# Designing a minibinder against a DUF4192 family protein

Target sequence: MSYHDLPHDIRTRSLGDPTLQGDVVDLVLGIEERRSGAMALMLCDEEDRGVQPVVLTDLREDASVADLRRLLDLLLPVVGEQGGAILVGRGRRRGLLPSDLDRQWHQATIEACDRYGVRLLGFHLASPDGVAALPQVLREAS

Starting binder: SEFVKEFLRRMLKKAKELGIEAPSPEEEVIELMKFPFGLDEVKGVKLIPLNEEDYEEVFKEYEEAQ

Predicted starting complex, target first:
């Protein structure tokens, strides 16, 4: 993916818009990244504008959440300090139906965002079949 | 832009603490590969620069501090 190809409108607009979220995930995660199980995080500023795409590479679809938690503990403190947010895309080889592990990754991301005061704008699955948002879950119950 | 520079400074500091080779920016499209943070299953963290000048500034600072 070439970040120079991102429309200027996307870079200056809030990623709180769910339709824009899907377009951003679609741009950041190419088909090969999806097939290999890559994960993308768009770090966003206090107005939810995307400022720093981050891609976790060489993940298997069946990878445990432990490394995700360690990486979020590394990535999210500065985001929280800046009043920011993240938008997440999780690659998979095929299909858009959430697995149990996808739900664990989603929940771990919710928990980390809560821990650092970061808004989670959305969590999307991305495969060669397209991009689909996971429904938000009640964060206080976790 | 201060968000991105502070983020990148922290990533480079963490990489140094872990003994991981710091990446170098590329001139036209900077994809920072191979940020292995001592993780079991994640092999790399790729940063896609949206403002190359911020990256050049921070990497210059980092190199001068050795």
């Amino acid at each position: 993916m070439s970040y120079h190809d991102l429309p200027h409108d996307i870079r200056t607009r809030s990623l709180g818009d769910p339709t824009l979220q899907g377009d951003v995930v679609d741009l950041v995660l190419g088909i090969e990244e999806r097939r290999s199980g890559a994960m993308a995080l768009m770090l966003c500023d206090e107005e939810d504008r995307g400022v720093q795409p981050v891609v976790l590479t060489d993940l298997r679809e069946d990878a445990s959440v432990a490394d995700l938690r360690r990486l979020l503990d590394l990535l999210l403190p500065v985001v929280g300090e800046q009043g920011g947010a993240i938008l997440v895309g999780r690659g998979r080889r095929r299909g858009l139906l959430p697995s149990d592990l996808d739900r664990q990754w989603h929940q771990a991301t919710i928990e980390a965002c809560d821990r650092y005061g970061v808004r989670l704008l959305g969590f999307h699955l991305a495969s060669p079949d397209g991009v689909a948002a996971l429904p938000q879950v009640l964060r206080e119950a976790s | 832009s201060e968000f991105v520079k502070e983020f990148l400074r922290r990533m480079l500091k963490k990489a140094k603490e872990l003994g991981i080779e710091a990446p170098s920016p590329e001139e036209e499209v900077i994809e920072l590969m191979k940020f292995p943070f001592g993780l079991d299953e994640v092999k790399g963290v790729k940063l896609i620069p949206l403002n190359e000048e911020d990256y050049e500034e921070v990497f210059k600072e980092y190199e001068e501090a050795q």

All structures and binding effects here are computed predictions, not measurements.

## Helix 1 and the loops

Q: What is the expected binding outcome of Phe3→Leu with Glu41→Lys?

A: Probably improved binding. Leu3 keeps Phe3's hydrophobic partners, trading target Asp45 for Val78. In the loop, Lys41 replaces a salt bridge to target Arg60 with bridges to Asp62 and Asp67, suggesting that positive charge suits this spot. Neither mutation is tested alone, and both enter the working design.

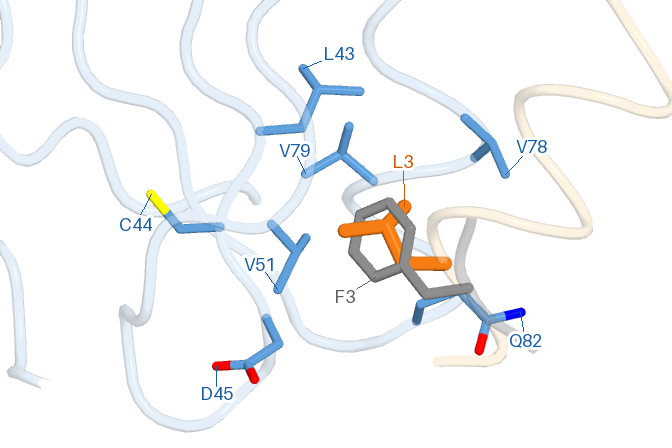
Phe3→Leu near target Leu43, Val51 and Val79, with the old side chain gray, the new one orange and target residues blue. Here and below, any dashes link polar atoms that lie close in one sampled model; the text counts only contacts that most of the models share.

Q: Do Phe7→Tyr and Val42→Trp make this a better binder?

A: No, a worse one is predicted. Tyr7 loses target Val54 and brings a hydroxyl into largely hydrophobic surroundings. Trp42 reaches target Thr57 and Trp105 but may crowd the loop. Either could be responsible.

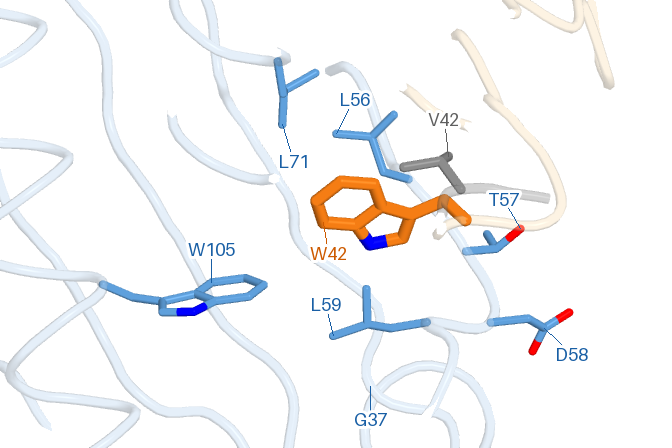
Val42→Trp near target Leu56, Leu59 and Trp105.

Q: Is the Ser1→Trp variant stronger or weaker than the working design?

A: Weaker, by prediction. Ser1 only grazes target Val51, while Trp1 rests against Asp45. Elsewhere, binder Lys46 loses its salt bridge to target Glu33, though the link to this mutation is unclear.

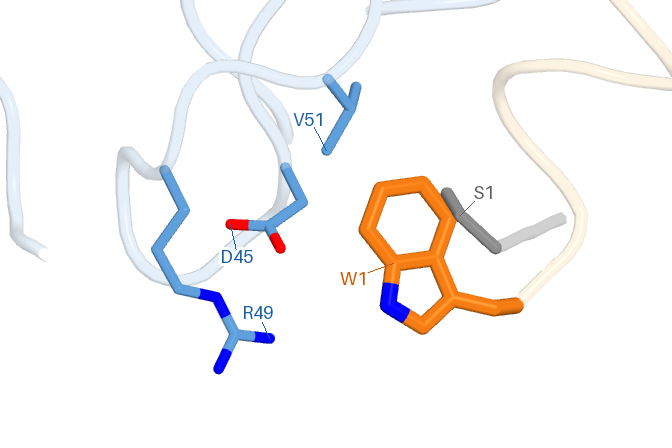
Ser1→Trp near target Asp45, Arg49 and Val51.

Q: What is expected from Lys41→Tyr with Leu50→Val?

A: Probably diminished binding. Tyr41 keeps the backbone hydrogen bond to target Arg60 but forfeits both salt bridges. Val50 leaves target Val51 for Leu6 and Arg11. The lost charge is a plausible cause, although either loop mutation could contribute.

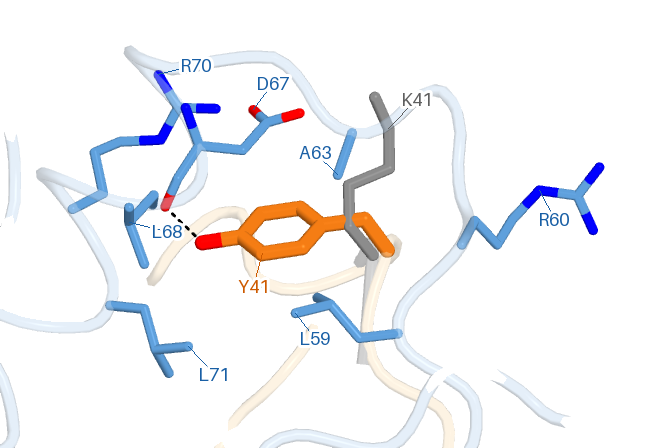
Lys41→Tyr near target Arg60 and Asp67.

## The strand

Q: Does Lys43→Met improve the binder?

A: No, predicted binding is about the same. Lys43 hydrogen-bonds to target Thr57 through the backbone and lies against Asp58, whereas Met43 merely brushes both. Loosening this end of the strand seems tolerable, but Lys43 stays.

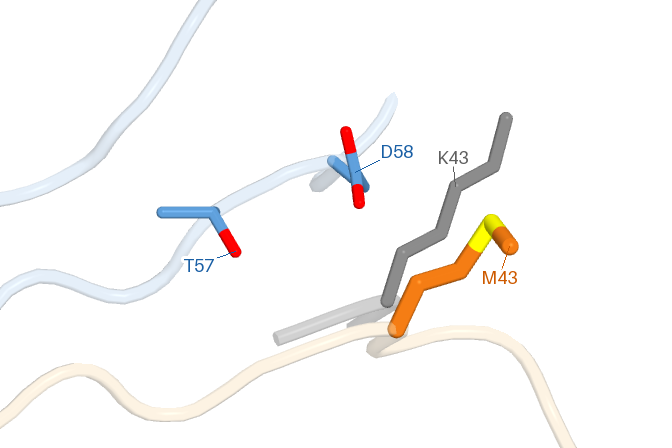
Lys43→Met near target Thr57 and Asp58.

Q: Which better describes the Ile48→Ser variant, stronger or weaker?

A: A weaker binder is predicted. Ile48 sits against target Tyr3 and Pro53 and pairs with Pro53's backbone. Ser48 retains only the backbone hydrogen bond to target Gln52. A substantial hydrophobic side chain probably holds this end of the strand down.

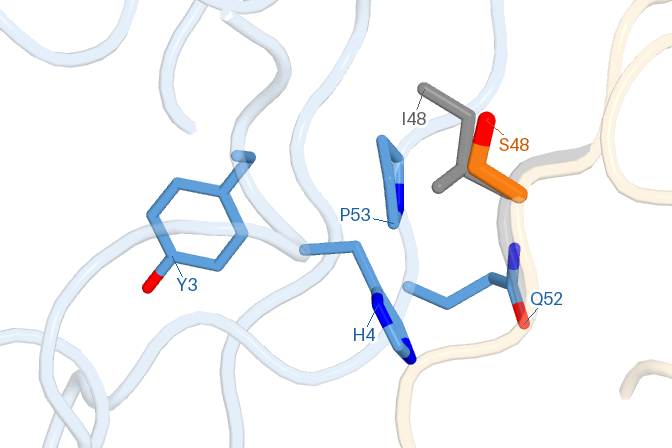
Ile48→Ser near target Tyr3, Gln52 and Pro53.

## Helices 1 and 2

Q: What is the expected binding outcome of Pro36→Ala?

A: Probably greatly improved binding. Pro36, in helix 2, has no steady target contact. Ala36 meets target Leu74, and its backbone hydrogen-bonds to Arg70. Removing proline's rigid ring may let the helix settle against the target. Ala36 joins the working design.

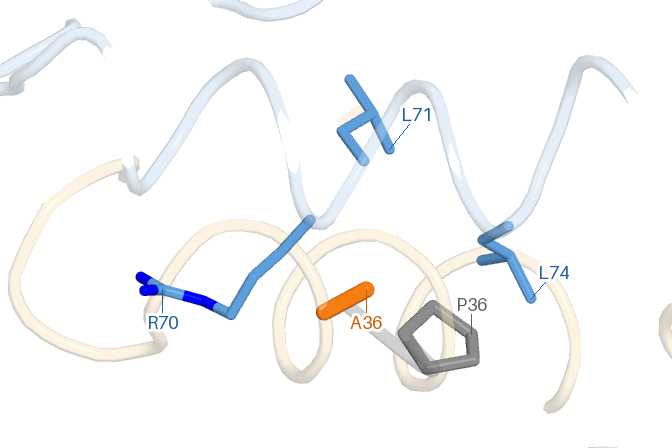
Pro36→Ala near target Arg70, Leu71 and Leu74, with the old binder overlaid on the new pose.

Q: Does the reversal Leu3→Phe make a better binder?

A: No, it is predicted to be much the same. Phe3 keeps leucine's partners, adding target Asp45 and a backbone hydrogen bond to Gln82. This hints that Lys41 drove the earlier paired gain, although the design has since changed. Leu3 stays.

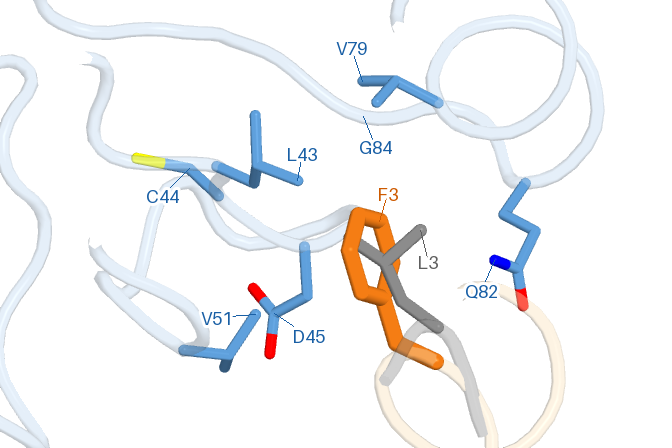
Leu3→Phe near target Leu43, Asp45 and Gln82.

Q: Is the Leu32→Ile variant a stronger binder or a weaker one?

A: Neither; modelled binding is about equal. Both side chains touch target Leu74 from helix 2, and their similar size and hydrophobicity presumably make them interchangeable. Leu32 stays.

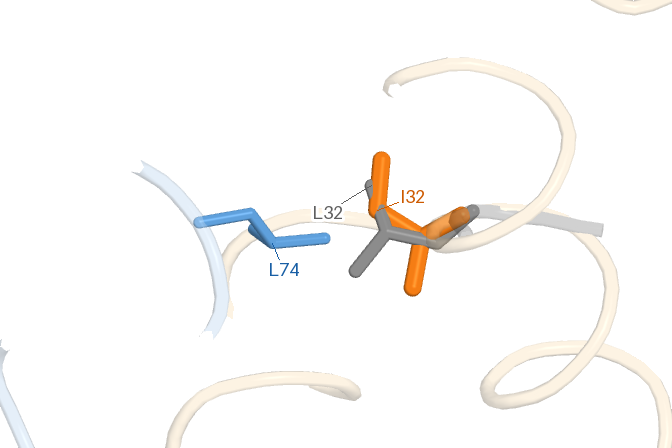
Leu32→Ile beside target Leu74.

## Across the strand, helices and loops

Q: What should we expect from Gly44→Gln?

A: Probably unchanged binding. Gln44 loses one hydrogen bond to target Thr57 but preserves the backbone pairing with it, so the strand apparently does not require glycine here. The mutation is not kept.

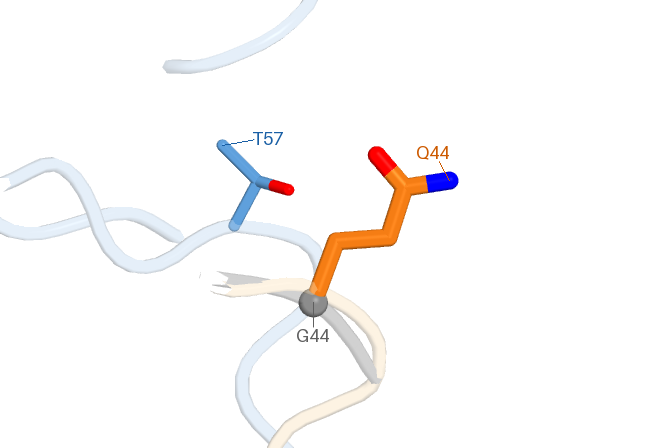
Gly44→Gln beside target Thr57.

Q: Do Leu3→Phe and Asp40→Glu improve the binder?

A: No, the prediction hardly differs. Phe3 again adds target Asp45. In the loop, Glu40 bonds to target Arg60 as Asp40 does, through its backbone, so side-chain length may matter little. Neither is kept.

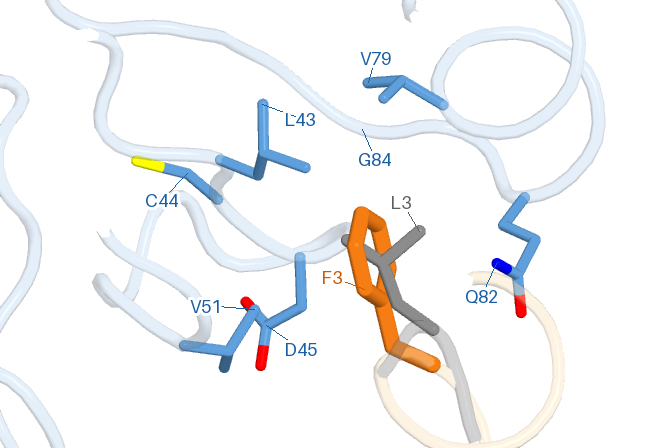
Leu3→Phe near target Asp45, Val51 and Val79.

Q: Is the Phe37→Trp variant stronger or weaker than the working design?

A: Weaker, as modelled. From helix 2, Phe37 nestles among target Leu56, Leu59, Ala63, Asp67, Leu68, Leu71 and Trp105. Trp37 has the same partners, but backbone hydrogen bonds from binder Asp40 and Lys43 to target Arg60 and Asp58 disappear. The larger ring may displace the adjoining loop.

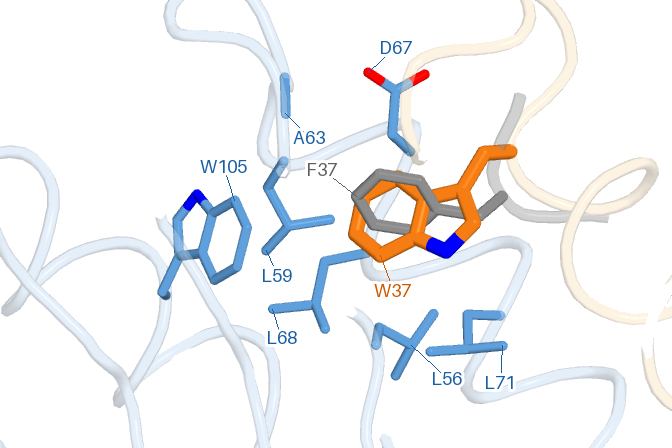
Phe37→Trp among target Leu56, Leu59, Leu71 and Trp105.

Q: What is the expected binding outcome of Leu47→Ala?

A: Probably unchanged binding. Leu47 leans on target Val54, while Ala47 only skims Gln52 and Pro53. This strand side chain appears to contribute little, though the working design retains it.

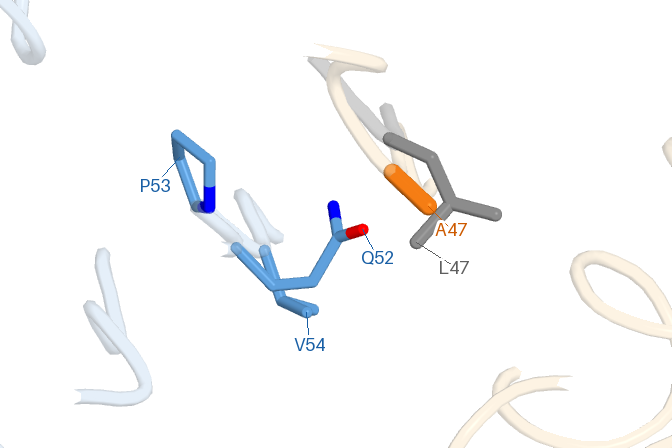
Leu47→Ala near target Gln52, Pro53 and Val54.

## The loops and their neighbors

Q: Does Asn51→Ile make this a better binder?

A: No, computed binding is about level. Binder Asn51 hardly reaches target Arg11, while Ile51 settles against target Val51. The new hydrophobic contact brings no evident benefit, and Asn51 stays.

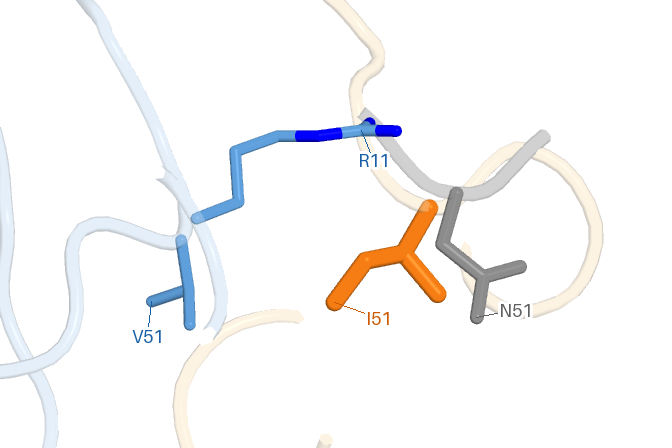
Asn51→Ile near target Arg11 and Val51.

Q: Do Gly38→Gln and Lys41→Met give a stronger binder or a weaker one?

A: A weaker one is predicted. Gln38 lies against target Arg70, but binder Phe37 loses its backbone hydrogen bond to that residue. Met41 cannot form the salt bridge to target Asp67. Losing either the charge or glycine's flexibility could explain the result.

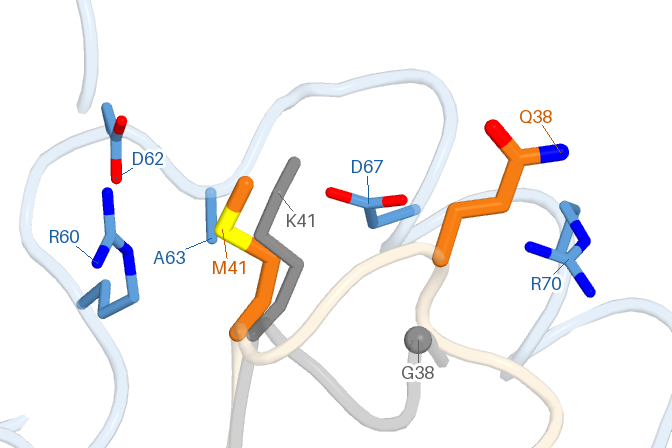
Lys41→Met and Gly38→Gln near target Arg60, Asp67 and Arg70.

Q: What is expected from Lys41→Pro with Lys46→Pro?

A: Probably greatly diminished binding. The lysines form salt bridges to target Asp67 and Glu33 and pair with the backbones of Arg60 and Val55. The variant cannot be placed reliably, so its contacts are unknown. Proline lacks both charge and a backbone NH, so either mutation could disrupt these interactions.

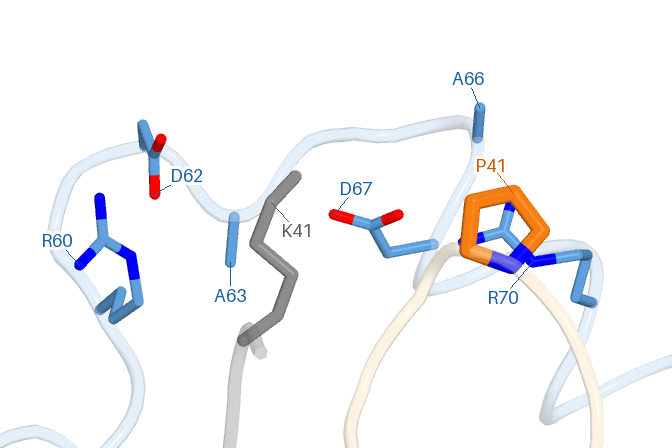
Lys41→Pro near target Arg60, Asp62 and Asp67, with the variant overlaid on the earlier design's pose.

Q: Do Leu3→Val and Asp40→Gln make a better binder?

A: No, about equal binding is predicted. The shorter Val3 gives up target Leu43, Cys44 and Val79, keeps Val51 and Gln82, and gains Asp45. Gln40 preserves the backbone hydrogen bond to target Arg60. Both positions seem tolerant, and neither mutation is kept.

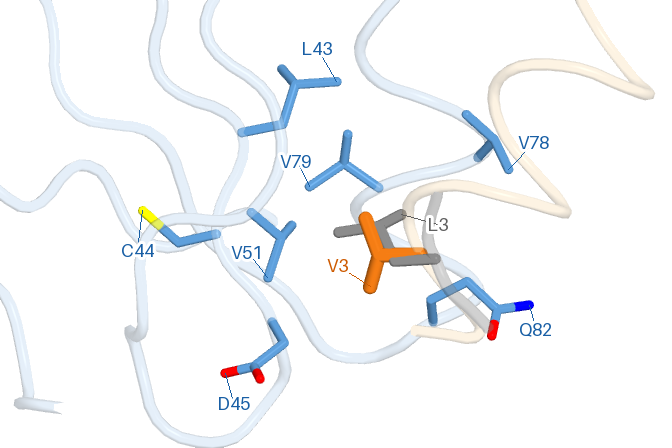
Leu3→Val near target Asp45, Val51 and Gln82.

## The whole interface

The best design carries Phe3→Leu, Pro36→Ala and Glu41→Lys, and is predicted to bind far better than the starting binder.

Final sequence: SELVKEFLRRMLKKAKELGIEAPSPEEEVIELMKFAFGLDKVKGVKLIPLNEEDYEEVFKEYEEAQ

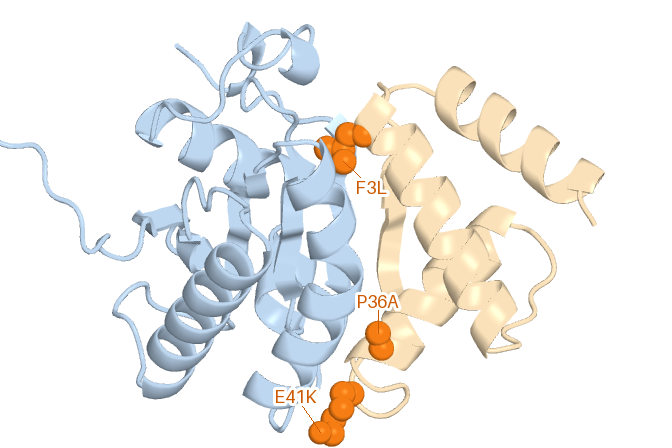
The final complex, with the target pale blue, the binder pale orange and the mutated side chains as orange spheres.

The predictions favor hydrophobic helix faces against target Leu71, Leu74 and Leu75. Alanine in place of proline at binder position 36 gives the clearest gain, and the neighboring pocket prefers Phe37 to tryptophan. Binder Phe7 and Val42 also supply hydrophobic contacts and look worth keeping, although they are only tested together.

The predictions also favor a strand paired with the target backbone from Pro53 to Asp58, anchored by a hydrophobic side chain such as binder Ile48. A positive charge at binder position 41, facing target Asp62 and Asp67, appears useful, though every mutation there comes with another.

Binder positions 3, 32, 40, 43, 44, 47 and 51 tolerate the substitutions tried without predicted gain. The predictions argue against tryptophan at 1 or 37, serine at 48, and prolines together at 41 and 46, where the binder's backbone bonds to the target.